A lysine projecting from a helix, met by a cluster of binder aspartates, marked this site on a ribosome hibernation promoting factor from the Bacteroidota/Chlorobiota group.

Target sequence: MDIHFTARKFKPHQAIRDHALATIKKLDKYFDGIVRSDIILSFEGKDPSLKTAEINVHVFGSVLIAKERSDEFLKSIDMALEKIERQLDKYKAKHRAKNKKTLRKIKEVDVVEQIEE

Starting minibinder, 89 residues: PRIVSIRVPGLTFVLIFEGDNVTVYFEKTGESKTFPIEDLKKPQSQDYNVKDGDKEIHVRIKLEYDEDDDDLDIYFFINGDDYIIIFNL

A model of the two together, with the target as the first chain:
């Protein structure tokens, strides 16, 4: 799976980036149909004490999105992953996993949230 | 307001979250509809017809608010294909 990391308007400590990437890699064990995962770190509005993690998981023509906020990026990342895992369970219940050869023929659904400032 | 663009093959929808409402805007036709999120606890559907040259494409969108997970589940049905966005609020 492709993994994309973004920190909006700040440079995260390497430990935060390393944790985010390691956390996202755990999803391969959970579901092997993941095409791409994006993780976005930001501060909530103008409050630097509210640290937000958003995880966007792309599966065959579908997108699962979870966003969490707390006083620590590491905590927000872990909480967002937990929501993604529940969403993956919901997705599996509604759809059969697509086989690997159709992965490259499926048009990707894209979801972009507009960020202020 | 929270503004989210959803691109499904050949089409763009914009969701605008403002207060307790979500507005679904269909870029190609300029059509929009606003739903109180509370009303989406029961699934609601919208249908759109889009011309692509001489062809007509039918799009159905189904929205359901999952209160337990605080998710908006958005289903797109386009020419026999289905797509799901599970969007955590």
């Amino acid at each position: 799976m492709d993994i994309h990391f973004t920190a909006r308007k700040f440079k995260p400590h390497q430990a935060i980036r390393d944790h985010a990437l390691a956390t996202i890699k755990k999803l391969d064990k959970y579901f092997d149909g993941i095409v791409r995962s994006d993780i976005i770190l930001s501060f909530e509005g103008k409050d630097p004490s509210l640290k937000t993690a958003e995880i966007n998981v792309h599966v065959f023509g579908s997108v699962l999105i979870a966003k969490e906020r707390s006083d620590e990026f590491l905590k927000s990342i872990d909480m967002a992953l937990e929501k993604i895992e529940r969403q993956l369970d919901k997705y599996k219940a509604k759809h059969r996993a697509k086989n690997k050869k159709t992965l490259r023929k499926i048009k990707e659904v894209d979801v972009v949230e507009q960020i202020e400032e | 307001p929270r503004i989210v663009s959803i691109r499904v093959p050949g089409l763009t929808f914009v969701l605008i979250f403002e207060g307790d409402n979500v507005t679904v805007y269909f870029e190609k036709t300029g059509e929009s509809k606003t739903f109180p999120i509370e009303d989406l606890k029961k699934p609601q559907s919208q249908d759109y017809n889009v011309k692509d040259g001489d062809k007509e494409i039918h799009v159905r969108i189904k929205l359901e608010y999952d209160e337990d997970d605080d998710d908006l589940d958005i289903y797109f049905f386009i020419n026999g294909d289905d797509y799901i966005i599970i969007f955590n609020l």

That lysine was the target's Lys90. Nearby, binder strand 8 paired backbone to backbone with target Val63 and Ile65, while binder strand 1 ran along the target from Asp110 to Gln114. None of the binders was made or assayed; all structures and outcomes were computed. Each variant was built on, and compared with, the best design so far, called the template.

## Variant 1: D71A

With D71A, predicted binding came out weaker than for the template. Binder Asp71, on strand 7, had formed a salt bridge with target Lys90 and a hydrogen bond with target Gln87. Alanine can do neither, which probably explained the loss, although the variant yielded no reliable model of the complex.

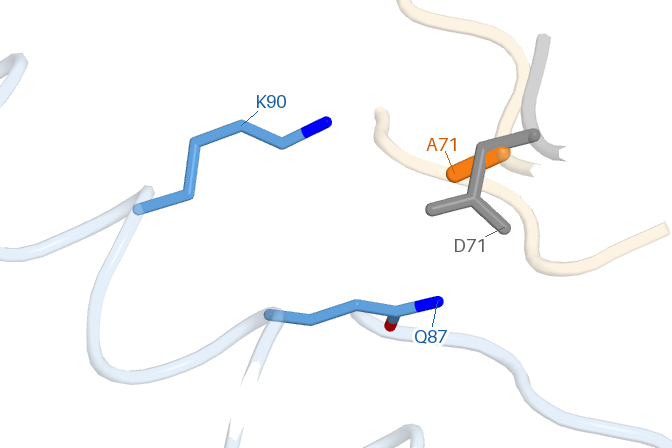
D71A beside target Gln87 and Lys90, with the old side chain gray, the new one orange and target residues blue. Here and below, any dashes link polar atoms that lie close in one sampled model; only those that persist from model to model count as bonds in the text.

## Variant 2: R2M+Y75F+I84A

R2M+Y75F+I84A was predicted to be unfavorable for binding. In the template, Arg2 had paired with target Glu113, Tyr75 had hydrogen-bonded to target Lys94, and Ile84 had rested against target Tyr91 and His95. The swaps removed a charge, a hydroxyl and nonpolar bulk at once, and their separate costs could not be told apart.

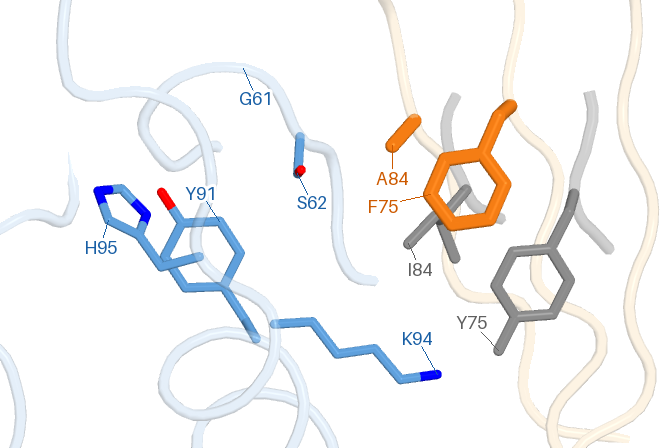
I84A and Y75F with target Ser62, Tyr91, Lys94 and His95.

## Variant 3: F87I

For F87I, modelled binding worsened. Binder Phe87, on strand 8, had lain against target Ile65. Isoleucine is also hydrophobic but branches right beside the backbone, so its shape may have suited the spot less well. No dependable structure was available to confirm this, and the starting design remained the template.

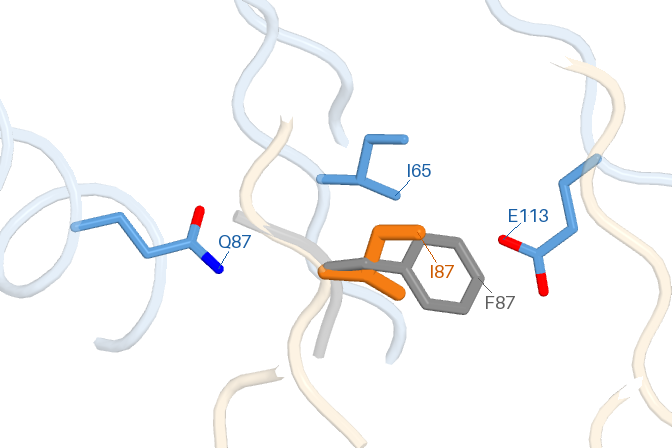
F87I with target Ile65, Gln87 and Glu113.

## Variant 4: V4L

With V4L in place, computed binding to the target was stronger than for the template. On binder strand 1, leucine leaned on target Glu113 as valine had, while binder Arg2 stopped packing against that glutamate. The longer side chain may have filled the space better, but the contacts offered no clear explanation. V4L was carried forward.

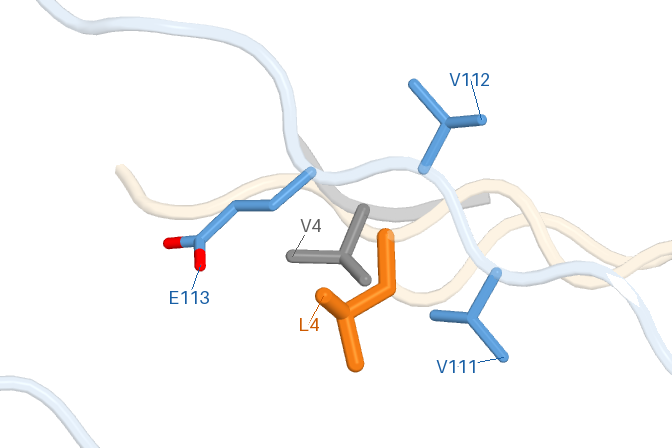
V4L with target Val111, Val112 and Glu113.

## Variant 5: D81W+D82L

With D81W+D82L, predicted binding came out stronger. On binder strand 8, Asp81 had only grazed target Ile106, whereas tryptophan lay against both Lys105 and Ile106. Position 82 traded a salt bridge with target Lys98 for packing against His95.

Elsewhere, salt bridges from binder Asp69 to target Lys90 and from binder Asp73 to target Lys94 disappeared, as did the contact of binder Ile84 with target Tyr91. Burying nonpolar surface plausibly outweighed these losses, though neither swap was tried alone. Both joined the template.

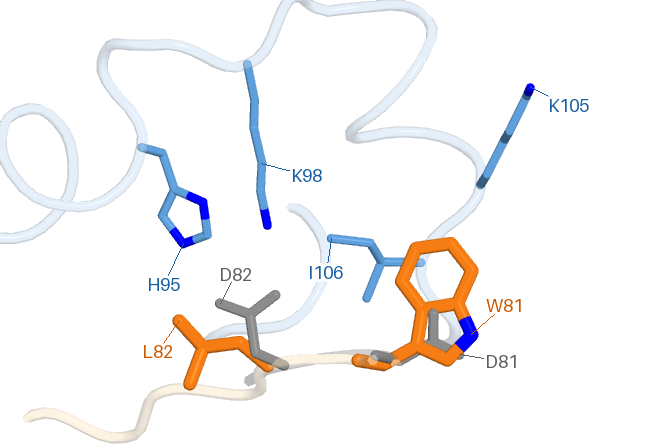
D81W and D82L with target His95, Lys98, Lys105 and Ile106.

## Variant 6: I3K+D66I+I86L

I3K+D66I+I86L was highly unfavorable for predicted binding. Binder Ile3 had lain along target Gln114, Asp66 had paired with target Lys90, and Ile86 had nestled among target Leu64, Gln87 and Lys90. The variant could not be placed with confidence. Losing an acid beside the lysine could have hurt, as could altering either isoleucine.

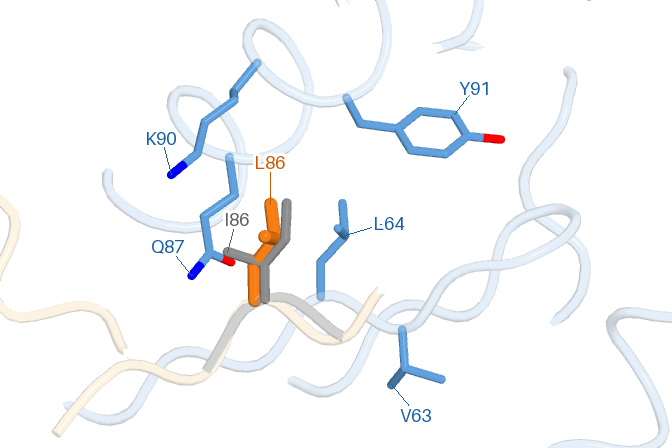
I86L with target Leu64, Gln87 and Lys90.

## Variant 7: Y83P

For Y83P, modelled binding worsened sharply. Binder Tyr83 had covered target Gly61, Ile106 and Val109. Proline lacks both the aromatic ring and a backbone amide hydrogen, so it probably cost this packing and distorted strand 8 as well. No trustworthy complex emerged.

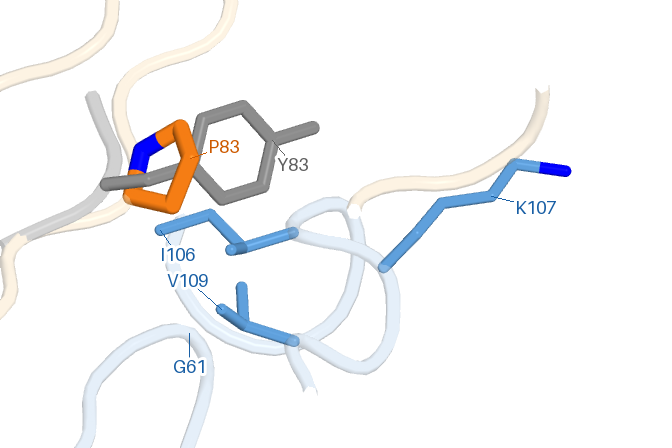
Y83P with target Gly61, Ile106, Lys107 and Val109.

## Variant 8: W81E+I85V+N88Q

With W81E+I85V+N88Q in place, computed binding was far weaker, and the binder's position was uncertain. Its Trp81 had packed against target Lys105 and Ile106, its Ile85 against Val109 and Val111, and its Asn88 had hydrogen-bonded to target Lys83. Removing the indole or lengthening the amide might have disturbed either end of strand 8, but no single swap could be blamed.

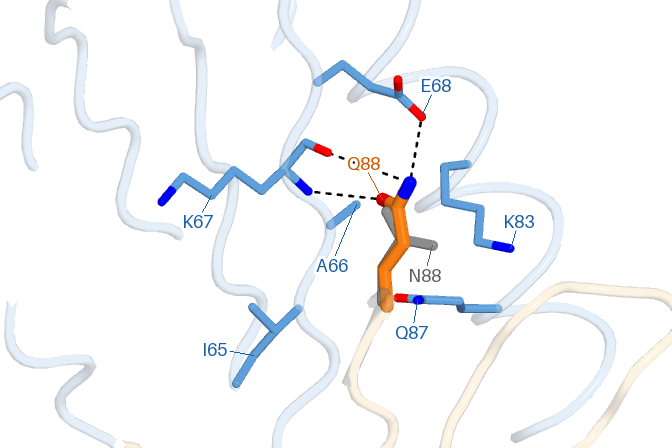
N88Q with target Ile65, Ala66, Lys67 and Lys83.

## Variant 9: R7M+D71F

With R7M+D71F, predicted binding came out far weaker, with no convincing arrangement of the two chains. Binder Arg7 had bonded to target Asp110 through its backbone, which methionine could in principle also do. Phenylalanine could not replace the polar bonds from binder Asp71 to target Gln87 and Lys90. The result agreed with D71A, though R7M may have contributed.

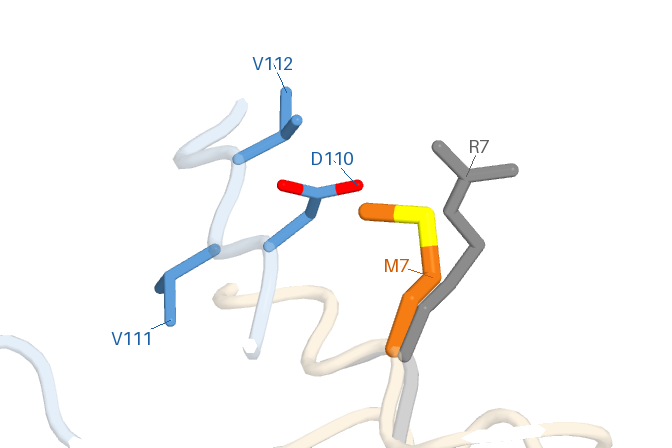
R7M with target Asp110, Val111 and Val112.

## Variant 10: R2L+I6Y+I86V

R2L+I6Y+I86V was predicted to be very unfavorable. It removed the binder's charge opposite target Glu113, put a bulky ring where Ile6 had met target Val111, and shortened the side chain reaching target Leu64, Gln87 and Lys90. Any of these could have mattered, and the variant's own geometry remained unresolved.

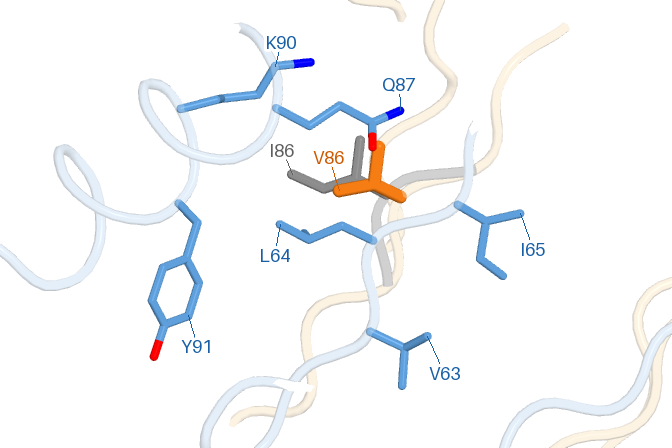
I86V, with the variant laid onto the template's pose, beside target Leu64, Gln87 and Lys90.

## Variant 11: R7D+D73Q+Y75D

For R7D+D73Q+Y75D, modelled binding worsened greatly. Binder Asp73 had formed a salt bridge with target Lys90, and binder Tyr75 had both packed against and hydrogen-bonded to target Lys94. Besides removing that charge and that ring, the swaps put an acid near target Asp110. Repulsion there was plausible, but there was no reliable structure to show it.

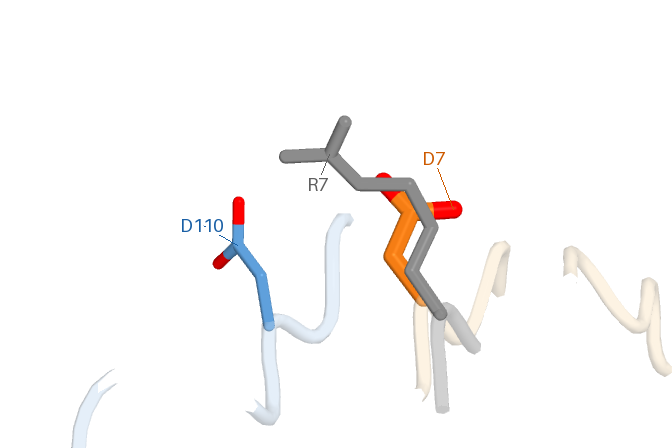
R7D with target Asp110.

## Variant 12: F77Y

With F77Y in place, computed binding was stronger than for the template. Binder Phe77, on strand 7, had made no consistent contact with the target, and tyrosine just brushed target Lys98.

Binder Asp69 and Asp73 regained their salt bridges to target Lys90 and Lys94, and binder Trp81 reached target Arg104, while the binder's Pro9, Tyr75 and Ile84 lost some packing. The hydroxyl may have suited the lysine-rich surroundings or acted through these shifts. F77Y was kept.

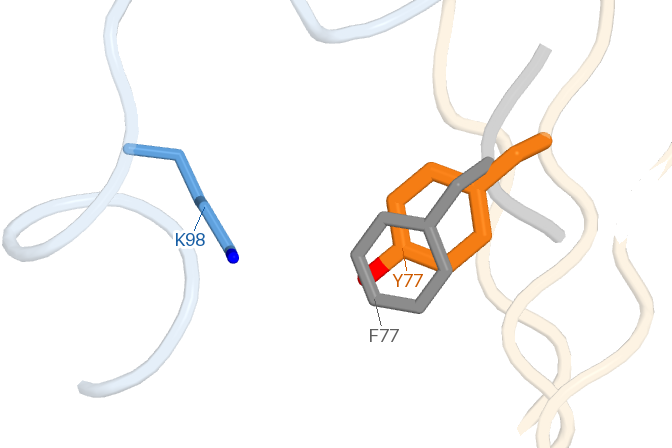
F77Y with target Lys98.

## Variant 13: I84S

With I84S, predicted binding came out weaker. Serine preserved the backbone pairing with target Gly61 and Val63 and hydrogen-bonded to target Ser62, but gave up isoleucine's packing against target Lys94. The contacts gained with F77Y also vanished, although binder Pro9 and Tyr75 recovered their packing. In this setting the polar bond apparently did not repay the losses.

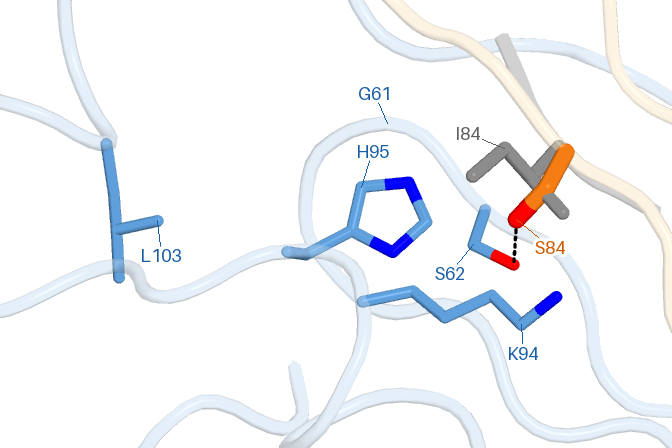
I84S with target Gly61, Ser62, Lys94 and His95.

## Variant 14: I84S+I85V+F87L

I84S+I85V+F87L was favorable for predicted binding. Binder Ser84 made the same contacts as in the previous variant. Val85 still met target Val111 but no longer Val63, and Leu87 still met target Ile65 but no longer Glu113, against which binder Arg2 now packed. Some salt bridges were lost, including that between binder Arg7 and target Asp110.

Since I84S alone had been unfavorable, one or both neighboring swaps presumably made the difference. Smaller side chains may have let strand 8 settle better, though the contacts did not establish this. All three swaps entered the template.

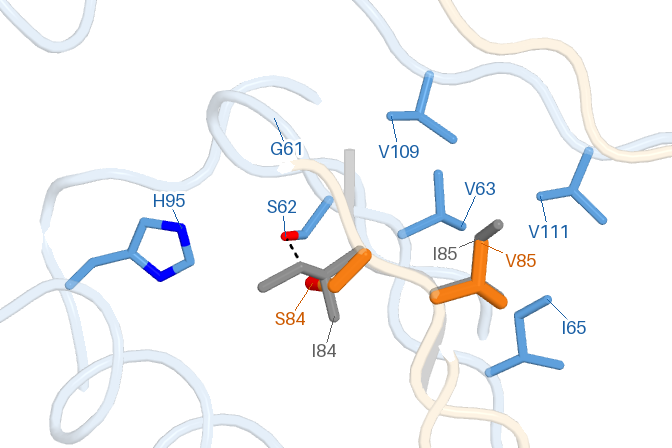
I84S and I85V with target Ser62, Val63, Val109 and Val111.

## Variant 15: S5F

For S5F, modelled binding worsened. Binder position 5 kept its backbone bond to target Val112, and the new ring added packing against target Gln114. Meanwhile, binder Asn88 lost its hydrogen bond to the backbone of target Lys67. The ring may have nudged the chains out of their best alignment, and serine was retained.

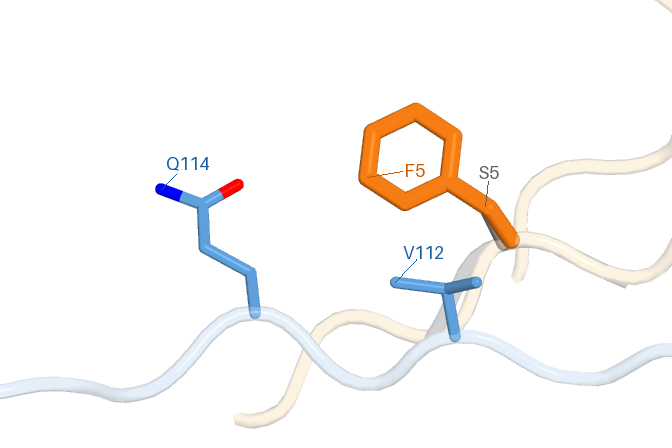
S5F with target Val112 and Gln114.

## Variant 16: R2Y+L82A

With R2Y+L82A in place, computed binding was far weaker than for the template. Binder Tyr2 only skimmed target Glu54 and Glu116, where arginine had formed a salt bridge with Glu113. Binder Ala82 lost leucine's hold on target His95 and scarcely reached Gly61 and Ile106. Either loss could have driven the decline, which new contacts elsewhere did not offset.

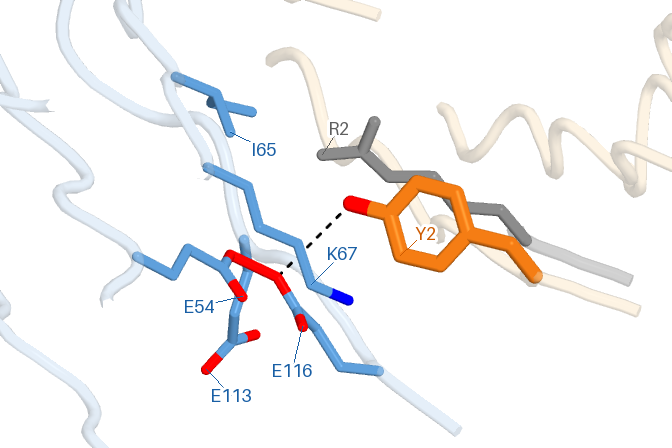
R2Y with target Glu54, Glu113 and Glu116.

## What the predictions favored

The best design was variant 14, which carried V4L+F77Y+D81W+D82L+I84S+I85V+F87L and was predicted to bind far better than the start, in a confidently modelled complex.

Final sequence: PRILSIRVPGLTFVLIFEGDNVTVYFEKTGESKTFPIEDLKKPQSQDYNVKDGDKEIHVRIKLEYDEDDDDLDIYFYINGWLYSVILNL

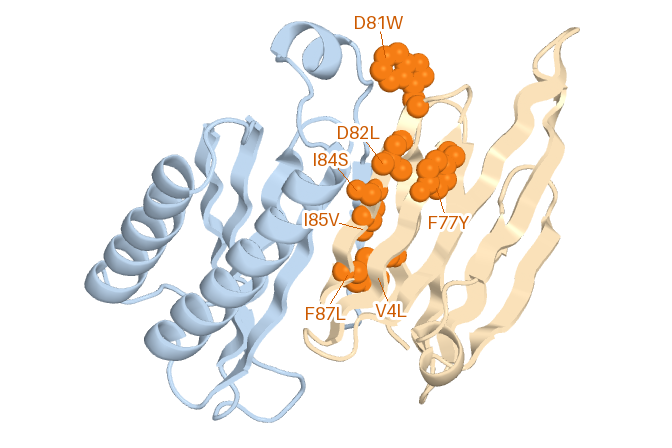
The final complex, with the target pale blue, the binder pale orange and side chains that differ from the start as orange spheres.

The predictions favored a binder that paired strands 1 and 8 with the target's backbone and lined them with nonpolar side chains. On strand 1, Leu4, Ile6 and Val8 covered target Val109 and Val111. On strand 8, large side chains at 81 to 83 suited target His95, Ile106 and Val109, Ile86 met target Leu64, and Leu87 met target Ile65. Serine at 84 was favored only in the company of Val85 and Leu87.

Around this core, the preferred designs complemented the target's polar groups: aspartates at 66, 71 and 73 faced Lys90, Arg2 faced Glu113, Asn88 bonded to Lys83, and tyrosines at 75 and 77 lay by Lys94 and Lys98. Single swaps argued against removing the acid at 71, or placing proline at 83, isoleucine at 87 or phenylalanine at 5. Combined swaps cautioned, less directly, against replacing Arg2 or Ile86 and against stripping nonpolar bulk from 81 and 82.